# Reading a nanobody's interface with YhbY

A proline in a helix of the target, the bacterial ribosome assembly RNA-binding protein YhbY, sits among side chains from a nanobody's CDR1, CDR2 and framework. What does the surface around it ask of a binder?

Target sequence: MAPLAGFQRKYLRGIAHHMRPVVTIGKEGLSPSVLGAVETALDAHELIKVKFADFKEKEQKHEIASRIETGAHCEVVGMIGHVVLFFRQQPDPERRKVQLPGRMD

Starting nanobody: QVQLVESGGGMVQPGGSLRLSCAASGFTFSKVAMRWVRRAPGKGPEWVSYINKRGNFTLYADSVKGRFTISRDNAKNTLYLQMNSLKPEDTALYYCARQDGTTGELAYWGQGTQVTVSS

Predicted structure:
């Protein structure tokens, strides 16, 4: 999976501004149910918000987000407060819902 | 069509070890995440462990962390649970389960294999 460029990350954060979280991570943290919900949401939407319902230290939130990147084969796009943005592009171009801005070519 | 068959359960003394196996058929095993789930007497189902489709990411319930190891062999369509340092509270019916990609819930699970830990 190729890393997103900085301008692509800014684009994704911009279109996500008005989106609502579709997955909530509670007191127990990362679980099989959370990963399943993340996988389903990424397949459906490509770009999703995940909310931390309970207080967690910044380092804990980053650690959980990193584990989700590994477990769901996706990329963190940004984190603002209690919300993390994840992206995983649909491999079939005809099924893509998010159109990334292109490279200089 | 989907079939999951657990094995390897039995009776063991506290501190003992068991290795559970789950033979999978009727689907592409290498494309789905798998779990072990257990049901102790008088209790509802409790997730034990999770492994992603590639086998490079695992989760464990706090009650078994450090004692149990989940693994998979995608060439043999088999899921494993190595259980060490068994305790009486590990007594349960153990199920192999595949995760439904639609809901993240358990969609298919086997008949289970009994693990009994007692003196």
């Amino acid at each position: 999976m190729a890393p997103l460029a900085g301008f692509q990350r800014k684009y994704l954060r911009g279109i996500a501004h008005h989106m609502r979280p579709v997955v909530t991570i509670g007191k127990e943290g990362l679980s099989p149910s959370v990963l399943g919900a993340v996988e389903t949401a990424l397949d459906a939407h490509e770009l999703i918000k995940v909310k931390f319902a309970d207080f967690k230290e910044k380092e804990q939130k980053h650690e959980i987000a990193s584990r989700i990147e590994t477990g769901a084969h996706c990329e963190v796009v940004g984190m603002i407060g209690h919300v993390v943005l994840f992206f995983r592009q649909q491999p079939d171009p005809e099924r893509r819902k998010v159109q990334l801005p292109g490279r200089m070519d | 069509q989907v079939q999951l068959v657990e094995s390897g359960g039995g009776m063991v003394q506290p501190g003992g070890s068991l290795r559970l196996s789950c033979a999978a058929s009727g689907f592409t095993f290498s494309k789905v995440a798998m779990r072990w789930v257990r049901r102790a007497p008088g209790k509802g189902p409790e997730w034990v462990s999770y492994i992603n489709k590639r086998g490079n990411f695992t989760l464990y319930a706090d009650s078994v962390k450090g004692r149990f190891t989940i693994s998979r062999d995608n060439a043999k369509n088999t899921l494993y649970l190595q259980m060490n340092s068994l305790k009486p509270e590990d007594t349960a019916l153990y199920y192999c389960a595949r995760q439904d990609g639609t809901t993240g819930e358990l969609a298919y699970w086997g008949q289970g294999t009994q693990v009994t830990v007692s003196s």

Every structure and outcome here comes from computation, with no experiment behind it. Numbering is sequential along each chain, not by an antibody scheme, making that proline target P32. Each step edits the running best, initially the starting nanobody.

## Step 1: N52→Q/G101→Y

Binder N52 in CDR2 grazes target T70 and G71, while G101 in CDR3 hydrogen-bonds through its backbone to target T40. What if both grow?

Prediction: The pair scores far below the running best, with no reliable pose. Crowding is plausible, but this step cannot separate the edits.

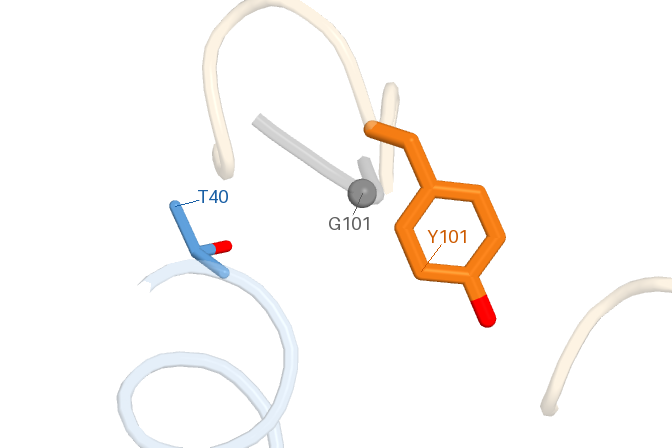
G101→Y overlaid on the earlier pose near target T40, with the old residue gray, the new orange and the target blue. Throughout, dashed lines are the polar contacts of just the one model drawn; the description keeps to bonds found in a majority of the models.

## Step 2: N52→P

Can proline replace binder N52, at the fringe of target T70 and G71?

Prediction: The effect is strongly negative, and the binder's placement becomes uncertain. Proline removes a polar amide and constrains the backbone; either change might disturb CDR2.

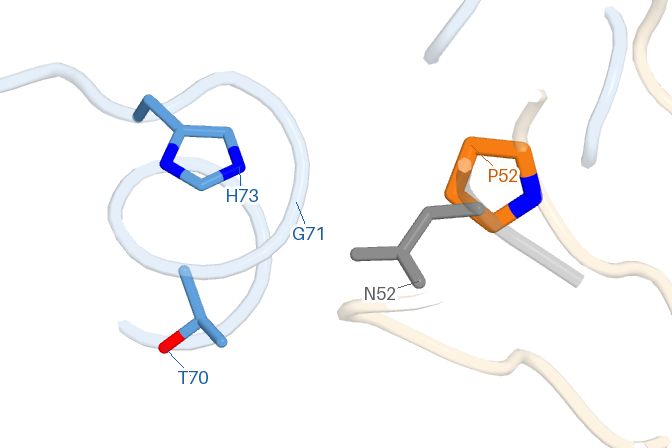
N52→P beside target T70, G71 and H73.

## Step 3: R35→W/F57→M

Binder R35 in CDR1 rests against target P32, and F57 in CDR2 against target L30, L35, R67, T70 and G71. How do tryptophan and methionine fare?

Prediction: Together they score far below the running best, without a credible complex. Added bulk, the lost phenyl ring or both could be responsible.

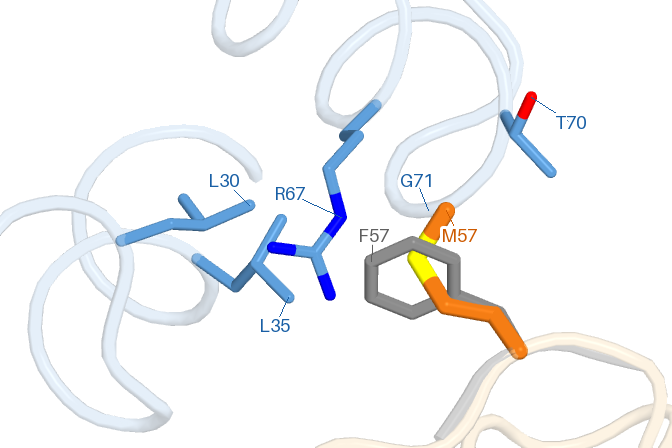
F57→M overlaid on the earlier pose among target L30, L35, R67, T70 and G71.

## Step 4: R54→H

Binder R54 in CDR2 leans on target H73. What does histidine do here?

Prediction: The effect is about neutral, and arginine stays. Histidine makes no lasting target contact, suggesting that arginine's contact contributes little.

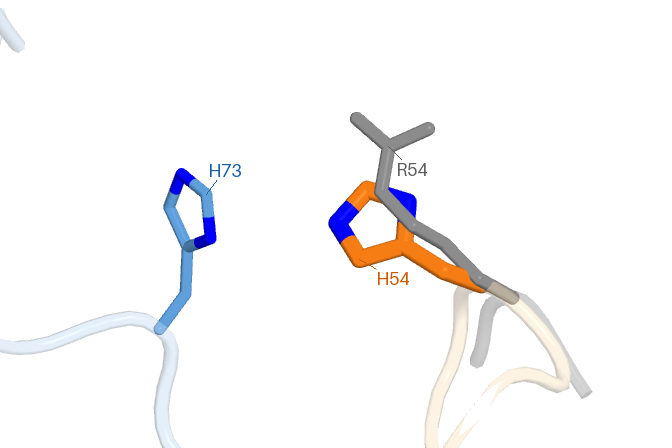
R54→H near target H73.

## Step 5: F57→V

Binder F57 spans the patch around target L35 and G71. Does a smaller hydrophobic residue serve?

Prediction: Valine scores far below phenylalanine. No dependable pose emerges, perhaps because a short, branched side chain cannot cover the patch.

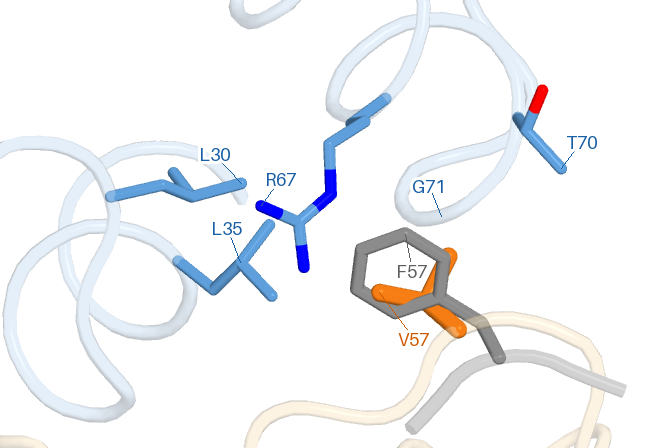
F57→V among target L30, L35, R67, T70 and G71.

## Step 6: N56→D

Binder N56 in CDR2 has no consistent partner on the target. What follows from making it acidic?

Prediction: The effect is positive, and N56→D joins the running best. Aspartate lies against target H73 and hydrogen-bonds to it, probably because a carboxylate is a stronger acceptor than an amide.

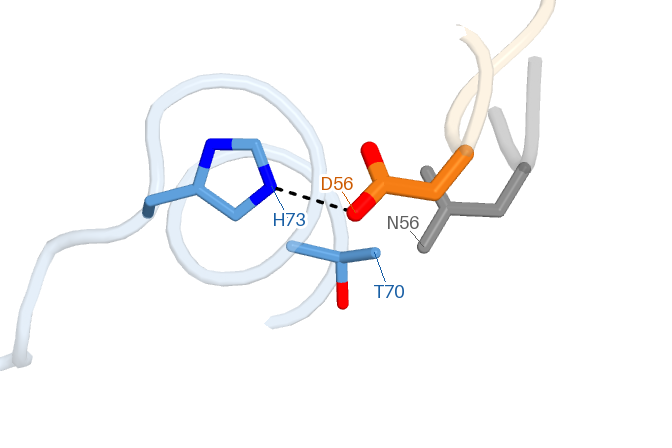
N56→D with target T70 and H73.

## Step 7: F57→Q

Binder F57 now contacts target L35, R67, T70 and G71. Can flexible, polar glutamine take over?

Prediction: This variant scores far below the running best and cannot be placed reliably. An amide likely substitutes poorly for a broad nonpolar face.

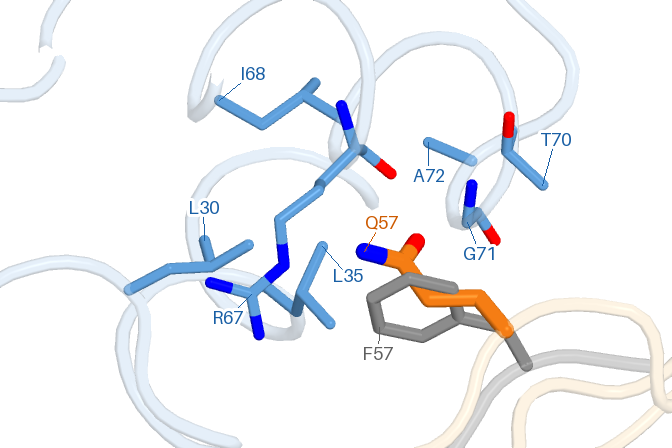
F57→Q amid target residues including L35, R67, T70 and G71.

## Step 8: G101→Y

Binder G101 hydrogen-bonds through its backbone to target T40. What does tyrosine do without an accompanying edit?

Prediction: Its effect is strongly negative even alone, leaving no trustworthy pose. There may be too little room for a ring against the target helix.

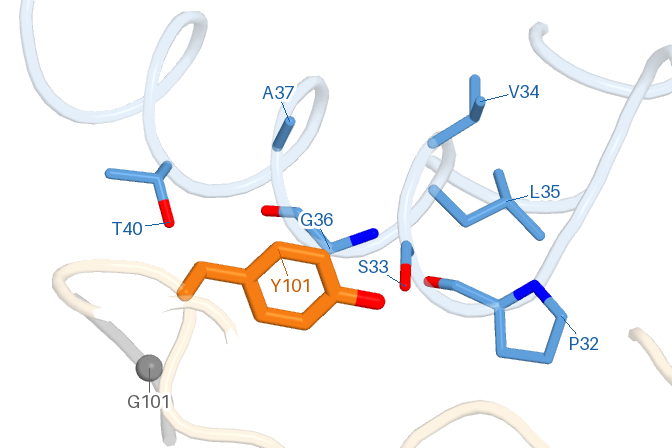
G101→Y overlaid on the earlier pose, along target P32 through A37 and T40.

## Step 9: R35→I/Y50→I

Binder R35 touches target P32, and Y50 in CDR2 touches target P32 and L35. What if both become isoleucine?

Prediction: The result scores far below the running best, with its docking unresolved. The cradle around the proline may be lost through either edit.

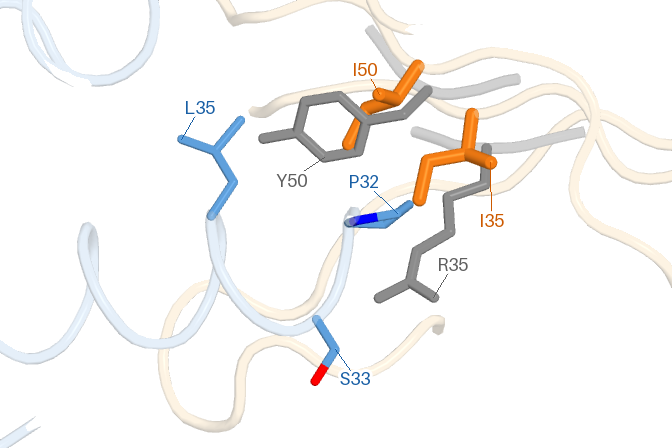
R35→I/Y50→I near target P32, S33 and L35.

## Step 10: L59→D

Binder L59 in CDR2 covers target L30, S31, P32 and L35. How does a negative charge fare there?

Prediction: Aspartate scores far below leucine and yields no convincing pose. Burying a carboxylate against this largely nonpolar surface is probably costly.

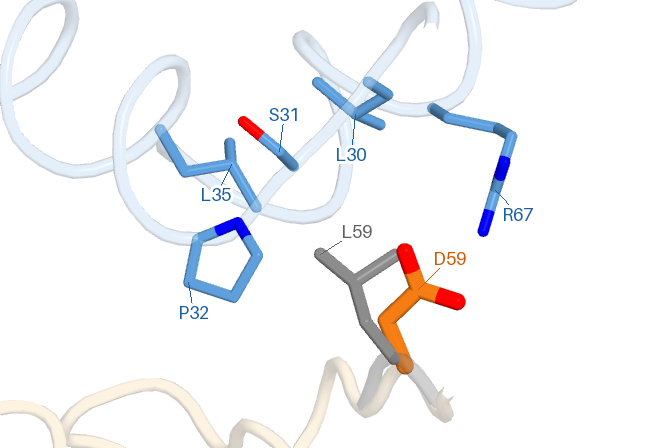
L59→D overlaid on the earlier pose beside target L30, S31, P32, L35 and R67.

## Step 11: Y50→I

With binder R35 intact, can isoleucine replace Y50 against target P32 and L35?

Prediction: The effect is again strongly negative, and the arrangement uncertain. Hydrophobicity alone seems insufficient; proline often favors an aromatic face.

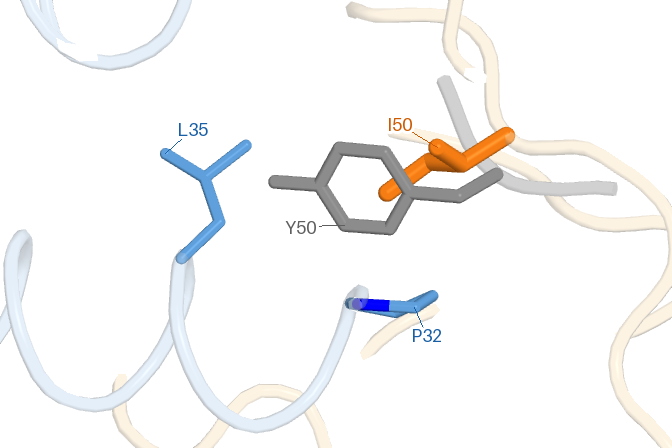
Y50→I beside target P32 and L35.

## Step 12: Q99→D

Binder Q99 in CDR3 only brushes target P32 and G36. Does a shorter, acidic side chain matter?

Prediction: Aspartate scores far below glutamine, with no reliable placement. Such light contacts do not explain so large a drop.

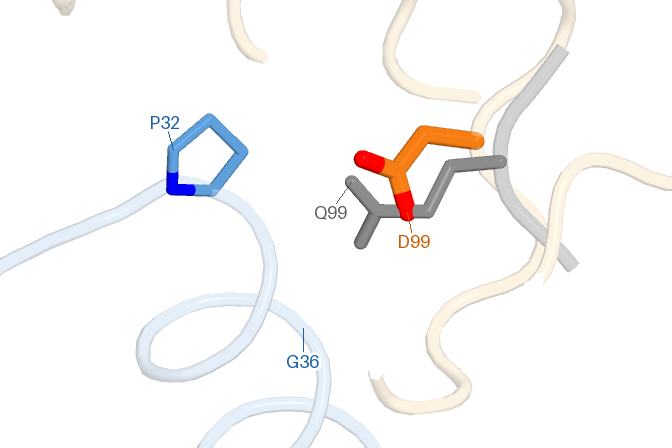
Q99→D near target P32 and G36.

## Step 13: T58→Q/G101→A

Binder T58 in CDR2 skims target R67, and G101 has its backbone bond to target T40. What do glutamine and alanine bring?

Prediction: The pair scores above the running best and replaces it. Binder Q58 still skims target R67, A101 merely grazes target T40, and D56 loses its packing against target H73. These contacts leave the gain unexplained, and neither edit can claim it alone.

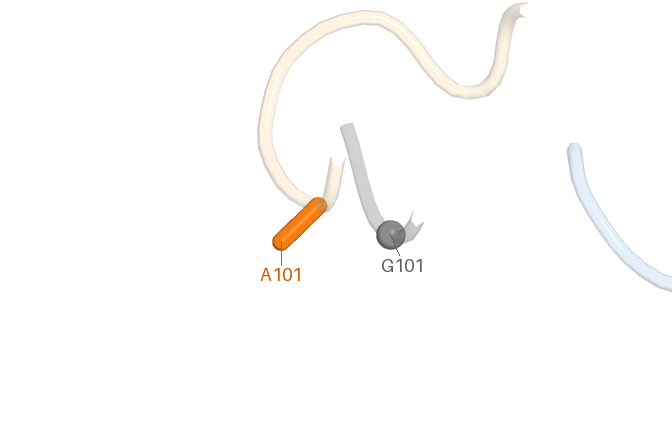
G101→A, with no target residue close enough to draw.

## Step 14: R54→W

Binder R54 still lies against target H73. What happens with tryptophan?

Prediction: The effect is strongly positive, and R54→W is carried forward. Tryptophan contacts both target A72 and H73. Its broad indole plausibly covers surface that flexible arginine and smaller histidine cannot.

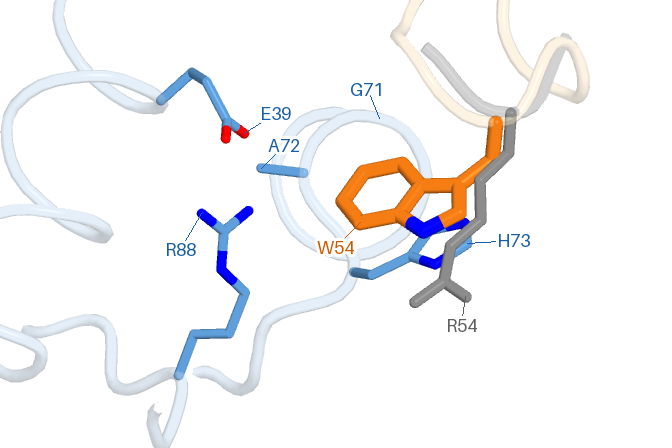
R54→W with target E39, G71, A72, H73 and R88.

## Step 15: Y50→F

Binder Y50 meets target P32 and L35. Does it need its hydroxyl?

Prediction: Phenylalanine scores about level, so tyrosine remains. Both contacts persist, which, given the isoleucine result, suggests that the ring does the work.

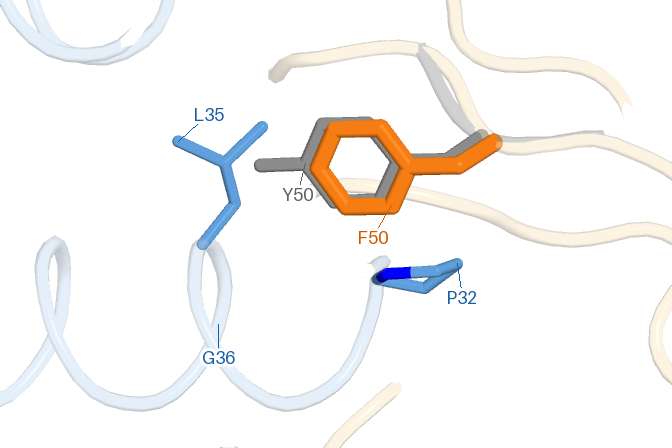
Y50→F beside target P32, L35 and G36.

## Step 16: L59→Y

Binder L59 now rests on target S31, P32 and L35. How does an aromatic residue compare?

Prediction: The effect is essentially neutral, and leucine is kept. Tyrosine hydrogen-bonds to the backbone of target L30 and contacts L30, L35 and R67, apparently trading one set of interactions for a comparable one.

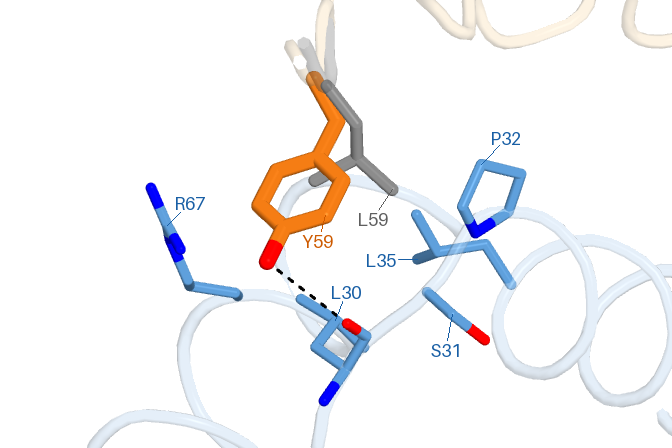
L59→Y among target L30, S31, P32, L35 and R67.

## What does YhbY want from a binder?

The best design overall carries R54→W/N56→D/T58→Q/G101→A. It scores far above the start, and its interface is predicted with confidence.

Final nanobody: QVQLVESGGGMVQPGGSLRLSCAASGFTFSKVAMRWVRRAPGKGPEWVSYINKWGDFQLYADSVKGRFTISRDNAKNTLYLQMNSLKPEDTALYYCARQDATTGELAYWGQGTQVTVSS

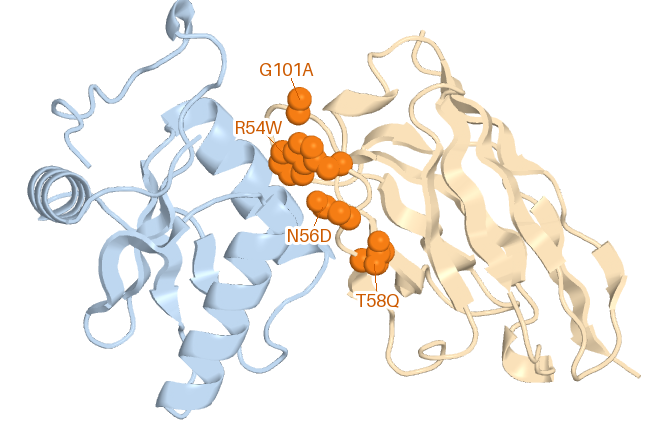
The final complex, with the target pale blue, the binder pale orange and side chains that differ from the start as orange spheres.

The predictions favor aromatic and nonpolar coverage from CDR2. That means tyrosine or phenylalanine at binder position 50 against target P32 and L35, phenylalanine at 57 across target L35, R67, T70 and G71, and tryptophan at 54 against target A72 and H73. Binder position 59 accepts leucine or tyrosine, while R35 and framework W47 complete the proline's surroundings.

Polar contacts border this core in the final model. Binder D56 hydrogen-bonds to target H73 and again lies against it. Binder N52 bonds to the backbone of target G71, and binder Q99 to target T40 and the G36 backbone. Binder K53, never edited, forms a salt bridge with target E39 but sits near the like charge of target R88.

The predictions also favor keeping binder position 101 small. They argue against tyrosine there, proline at 52, isoleucine at 50, valine or glutamine at 57, and aspartate at 59 or 99.